Changing a nanobody against enamine/imine deaminase

Target, a bacterial enamine/imine deaminase: MSRRTVNASNAAAVGPYSHATWAGDLLFCSGQTPLDPSNGKLVDGNVADQTRQCFDNLFQVLEAAGLEPDDVVSVNVYLTDMDDFAQMNEIYATRFSSPYPARTTIGCASLPLGARIEIGLTAKRHS

Starting nanobody (residues numbered sequentially along each chain): DVQLVESGGGLVQPGGSLRLSCAASESIFRGKNMAWYRQGPGEQRELVAVITGGGLTDYADSVKGRFTISRDNAKNMVYLLMSNLRPEDTAVYYCNRDYGRPWGQGTQVTVSS

All structures and binding changes described here were computed, and none was observed in an experiment.

1. Once Asn33Met + Asp98Ala was made, the binder was predicted to grip the target more loosely than the starting design, which served as the first working design. In CDR1, Asn33 had hydrogen-bonded to the backbone of target Phe96 and held target Ser97 through close contact and a main-chain hydrogen bond. Asp98, in CDR3, had only grazed the target. The variant could not be placed reliably, and neither change could be blamed alone.

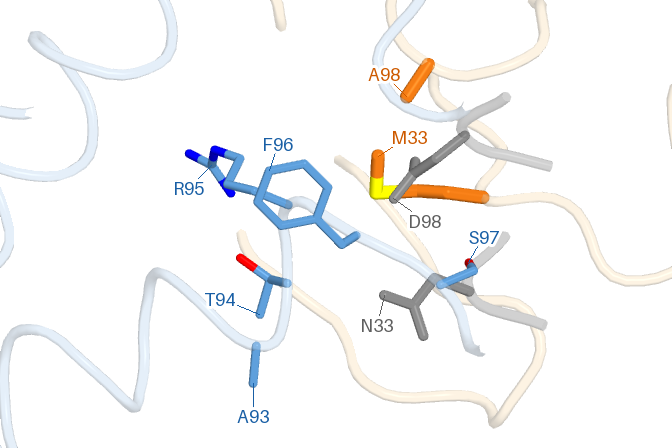
Asn33Met + Asp98Ala near target Ala93 to Ser97, with old side chains in gray, new ones in orange and target residues in blue. Throughout, dashed lines are the polar contacts of just the one model drawn; the text counts only contacts that most of the models share.

2. Against the target, the Asn33Ser variant was predicted to perform worse than the working design. Its binding position was uncertain. Serine is polar like asparagine but shorter, so it may have filled the space beside target Phe96 and Ser97 less well.

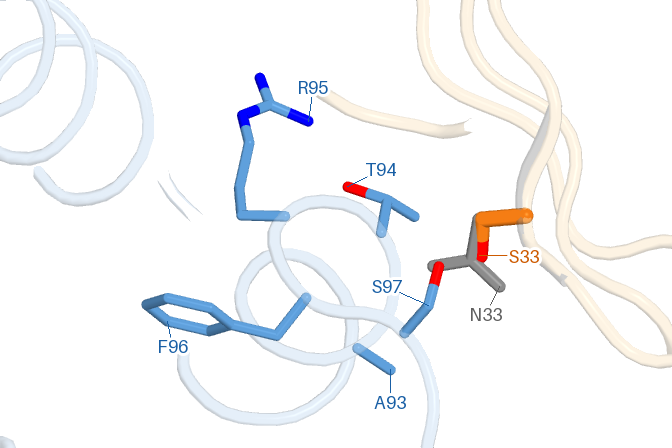
Asn33Ser, laid onto the earlier design's pose, near target Ala93 to Ser97.

3. The thing to know about Val50Trp + Asp98Glu was that it greatly weakened the predicted interaction. Val50, in CDR2, had rested against target Thr94. A large indole ring there, or a longer acid at binder position 98, could have crowded the interface, but no dependable arrangement emerged to show which.

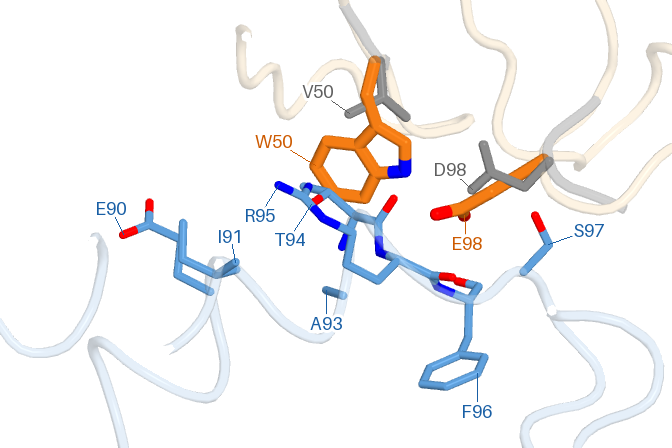
Val50Trp + Asp98Glu, laid onto the earlier design's pose, near target Glu90, Ile91 and Ala93 to Ser97.

4. Leu56Met + Tyr59Met left the nanobody a much weaker binder in the prediction. Within CDR2, Leu56 had leaned on target Thr94, while Tyr59 had only brushed target Arg52. Flexible methionines may have supported the loop less well than a branched chain and a ring, though the variant's placement was too uncertain to tell.

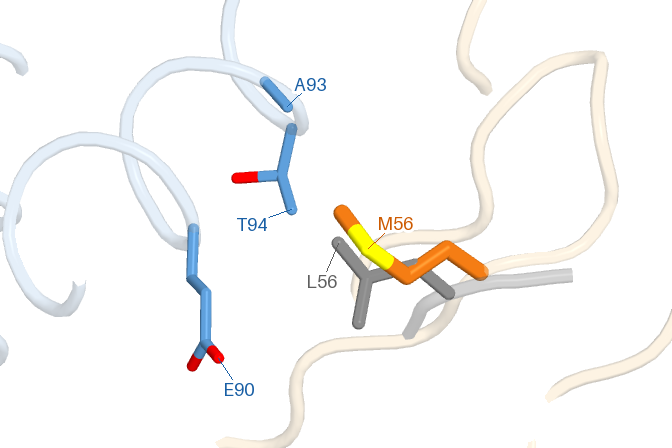
Leu56Met near target Glu90, Ala93 and Thr94.

5. With Val50Arg + Asp58Trp, predicted affinity fell sharply. Asp58, in CDR2, had formed salt bridges with target Arg52 and Arg95 and, like Val50, had touched target Thr94. The variant found no settled position. Removing an acid while adding a positive charge and bulk probably suited this arginine-bearing surface poorly.

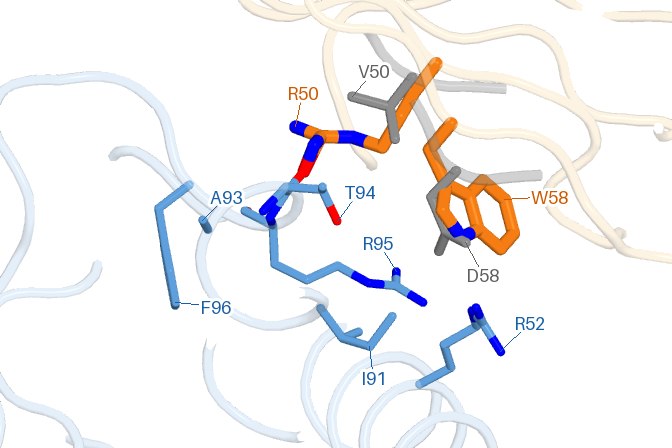
Val50Arg + Asp58Trp near target Arg52, Thr94 and Arg95.

6. Once Asn33His + Tyr99Leu was made, the modelled grip was far looser than that of the working design. Tyr99, in CDR3, had lain against target Pro69, a pairing that suits aromatic rings. The variant lost that ring and put a bulkier group where Asn33 had met target Phe96 and Ser97. Either could have mattered, and the resulting complex was unreliable.

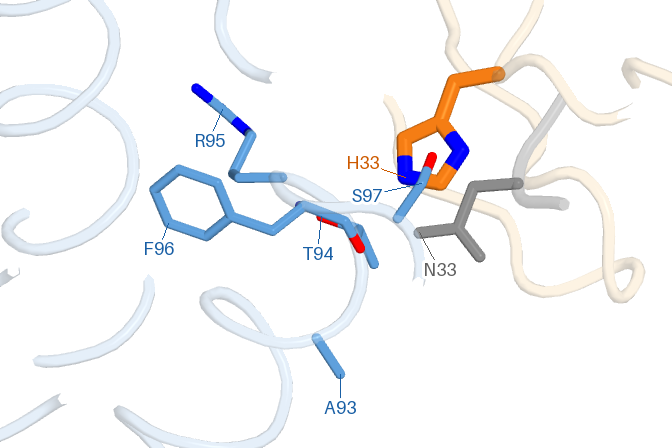
Asn33His near target Ala93 to Ser97.

7. Against the target, the Asn33Leu variant was expected to perform far worse than the working design. It could not be positioned with confidence. Leucine resembles asparagine in outline, but its bulkier, nonpolar tip may have fitted badly where the amide had bonded to the backbone of target Phe96.

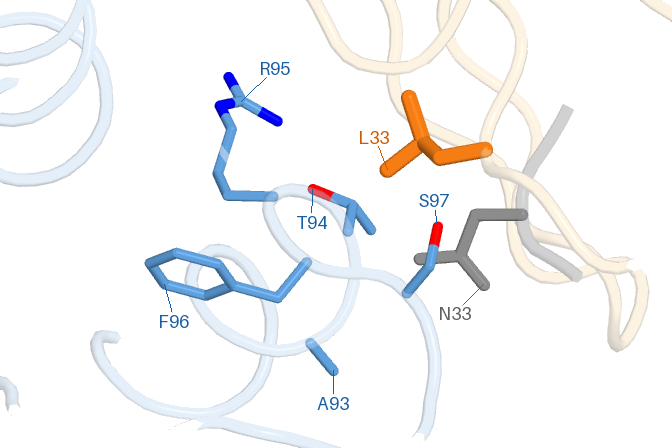
Asn33Leu near target Ala93 to Ser97.

8. The thing to know about Arg30Ser was that it left the predicted interaction about the same. Neither side chain at this CDR1 position made lasting contact with the target, which probably explained the indifference. The working design kept Arg30.

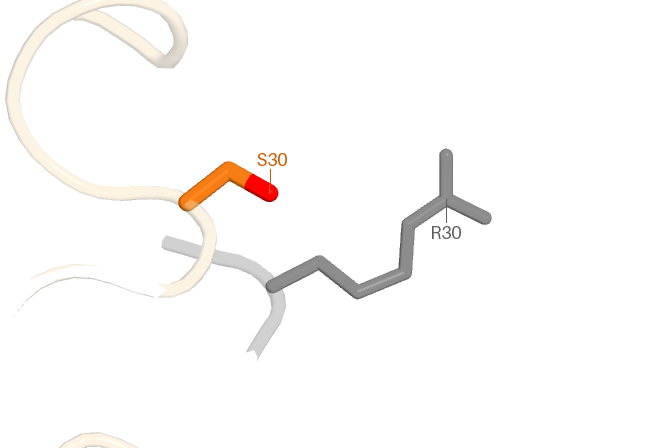
Arg30Ser, with no target residue close enough to be drawn.

9. Asp98Asn left the nanobody a stronger predicted binder. Asp98 had only skirted target Glu68, Pro69 and Thr94 to Ser97, whereas Asn98 hydrogen-bonded to the backbone of target Arg95. An amide can donate a hydrogen bond, which a charged carboxylate cannot, and shedding a negative charge near target Glu68 may also have helped. This variant became the working design.

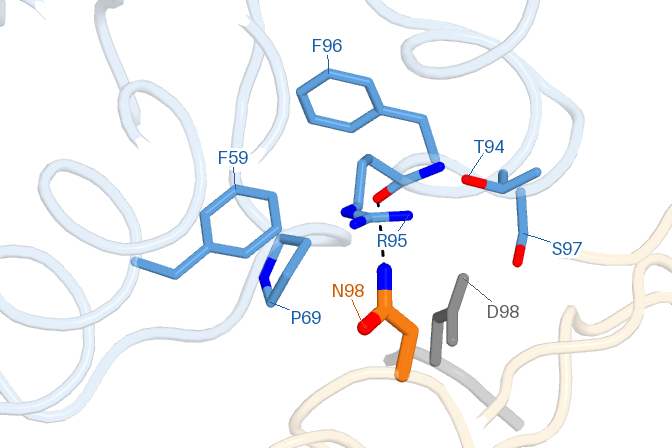
Asp98Asn near target Phe59, Pro69 and Thr94 to Ser97.

10. With Asn33Val + Gly53Ser, predicted affinity improved. In the working design, Asn33 had hydrogen-bonded to the backbone of target Ala93, Thr94 and Phe96. Val33 gave up those bonds and nestled against Phe96, keeping the main-chain bond to target Ser97. Compact, branched valine may have fitted where leucine had not, although leucine had been tried alongside Asp98. Position 53, in CDR2, made no persistent contact before or after, but an indirect effect could not be excluded. Both changes were carried forward.

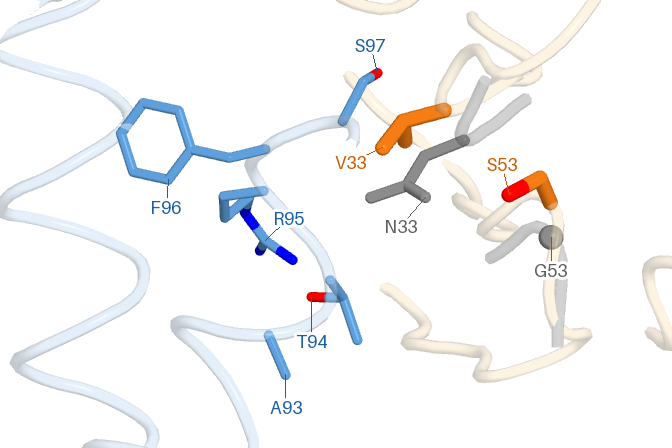
Asn33Val + Gly53Ser, shown with target Ala93 to Ser97.

11. Once Asp58Asn + Tyr99His was made, the binder was predicted to hold the target far more loosely than the working design did. Asp58 had paired with target Arg52 and Arg95, and Tyr99 had by now covered target Phe59 as well as Pro69. The variant had no trustworthy placement. Neutralizing the acid and shrinking the ring were both plausible causes.

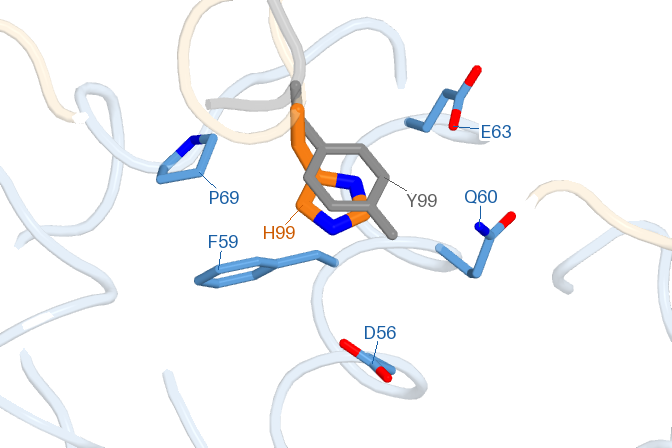
Tyr99His near target Asp56, Phe59, Gln60, Glu63 and Pro69.

12. Against the target, the Arg101Val variant was computed to perform worse than the working design. Arg101, in CDR3, had made a main-chain hydrogen bond to target Glu68, which Val101 hardly reached. Elsewhere, binder Gly31 gained a main-chain bond to target Ser97, and Val33 settled against that same residue. The loss near Glu68 may have outweighed these gains, but the contacts did not clearly explain the result.

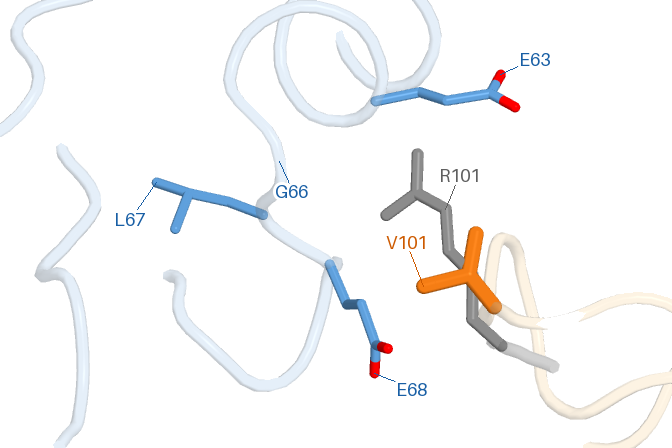
Arg101Val near target Glu63, Gly66, Leu67 and Glu68.

13. The thing to know about Val33Ala + Asn98Ser was that it greatly weakened the modelled interaction. Ala33 kept the main-chain bond to target Ser97 but lost the contact with Phe96. Ser98 lost the bond to the backbone of target Arg95 and only brushed that residue, Phe59 and Pro69. Both side chains were probably too short to fill their sites.

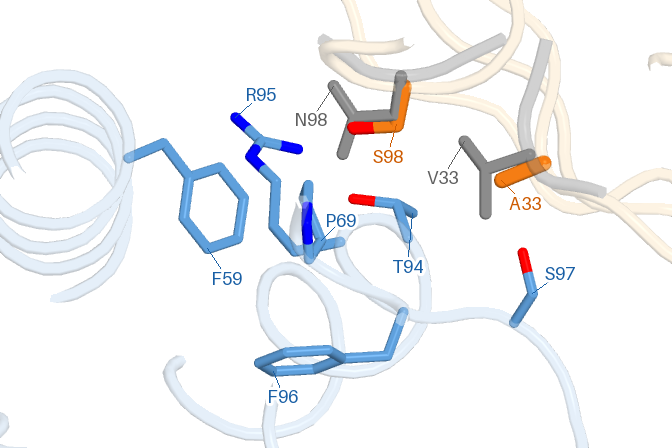
Val33Ala + Asn98Ser near target Phe59, Pro69 and Thr94 to Ser97.

14. Val33Asn + Val50Asn left the nanobody a much weaker predicted binder. Asn33 traded valine's nonpolar contact with target Phe96 for hydrogen bonds to the backbone of Thr94 and Phe96. Asn50 touched Thr94 and bonded to its backbone, where Val50 had by then made only glancing contact. Binder Gln44 also reached target Asn10, while Arg101 lost its bond to target Glu68. The new hydrogen bonds may not have repaid the cost of stripping water from the amides.

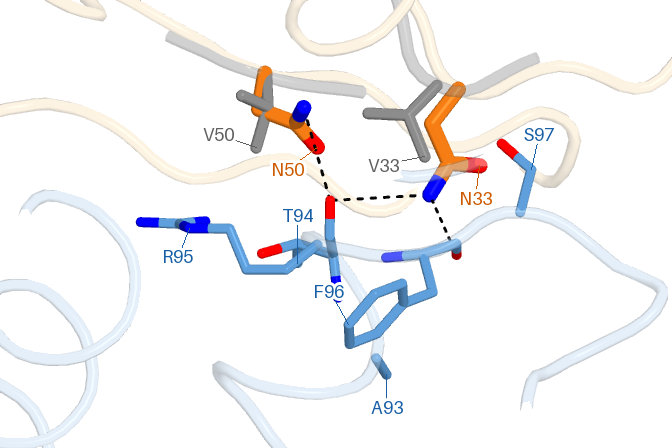
Val33Asn + Val50Asn near target Ala93 to Ser97.

15. With Thr52Val, predicted affinity stayed about where it was. Threonine and valine have similar shapes, and both rested on target Thr94 from this CDR2 position, suggesting that the hydroxyl added little. The working design kept Thr52.

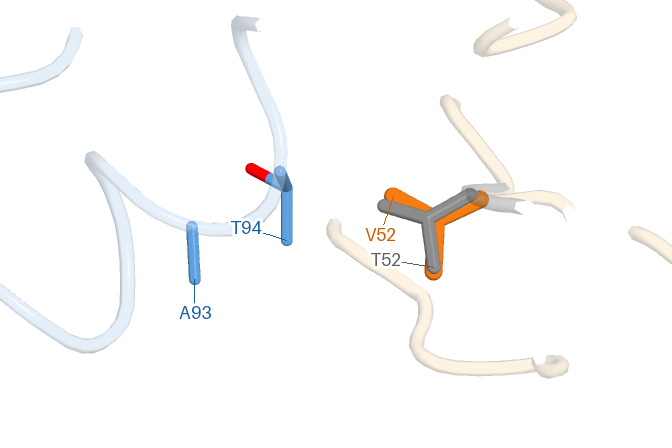
Thr52Val near target Ala93 and Thr94.

16. Once Asn98Leu + Arg101Thr was made, the binder was predicted to grip the target more tightly than the working design. Leu98 exchanged the hydrogen bond to the backbone of target Arg95 for close contact with Phe59, Pro69 and Arg95, a patch that could suit a nonpolar side chain. Thr101 lost the bond to target Glu68, while binder Gly31 and Val33 gained contacts with target Ser97. Arg101Val had produced the same shifts with a poorer outcome, which pointed toward Leu98, but neither change was tested alone. Both were carried forward.

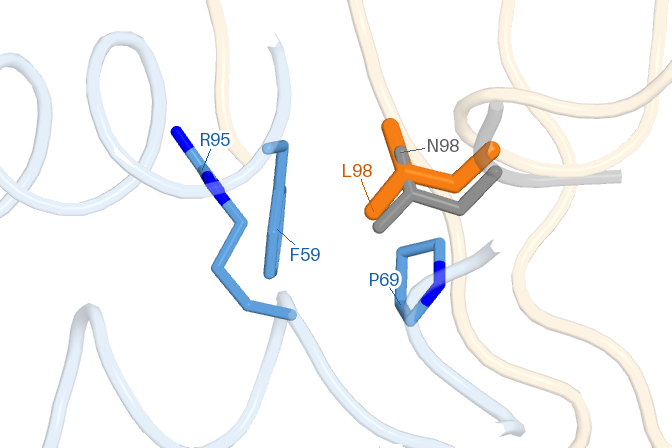
Asn98Leu near target Phe59, Pro69 and Arg95.

That variant was the best overall. It carried Asn33Val + Gly53Ser + Asp98Leu + Arg101Thr, had a confidently modelled interface and was predicted to bind far better than the starting design.

Final sequence: DVQLVESGGGLVQPGGSLRLSCAASESIFRGKVMAWYRQGPGEQRELVAVITSGGLTDYADSVKGRFTISRDNAKNMVYLLMSNLRPEDTAVYYCNRLYGTPWGQGTQVTVSS

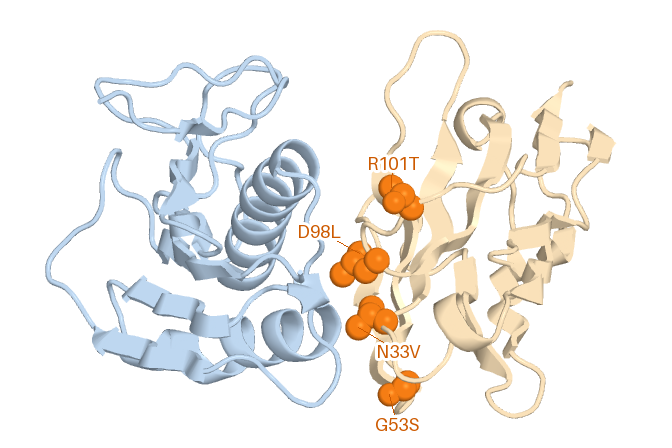
The whole final complex, with the target in pale blue, the binder in pale orange and side chains that differ from the start as orange spheres.

For this target, the predictions favored well-fitted nonpolar contacts flanked by complementary charges. At binder position 33, they favored a compact, branched valine against target Phe96 and Ser97, with the main chains of Gly31 and Val33 bonding to Ser97. At position 98, a neutral amide improved on aspartate, and the best design placed leucine against target Phe59, Pro69 and Arg95, with the ring of Tyr99 also on Phe59 and Pro69. In CDR2, threonine or valine at position 52 suited target Thr94, and Leu56 lay against the neighboring helical residue Ala93.

The favored design also kept binder Asp58 paired with target Arg52 and Arg95, while binder Lys32 and Arg97 formed salt bridges with target Asp70 and Glu68, respectively. Binder framework residues Asp61 and Lys64 remained near like charges on target Asp49 and Arg52, and changes there went untested.

The predictions disfavored serine or leucine at binder position 33, and Arg101Val by itself. They also went against variants that replaced Val50, Leu56, Asp58 or Tyr99, or that shrank positions 33 and 98 together, although those changes were only tried in pairs. Overall, they favored side chains that filled the available space over ones that simply added hydrogen bonds.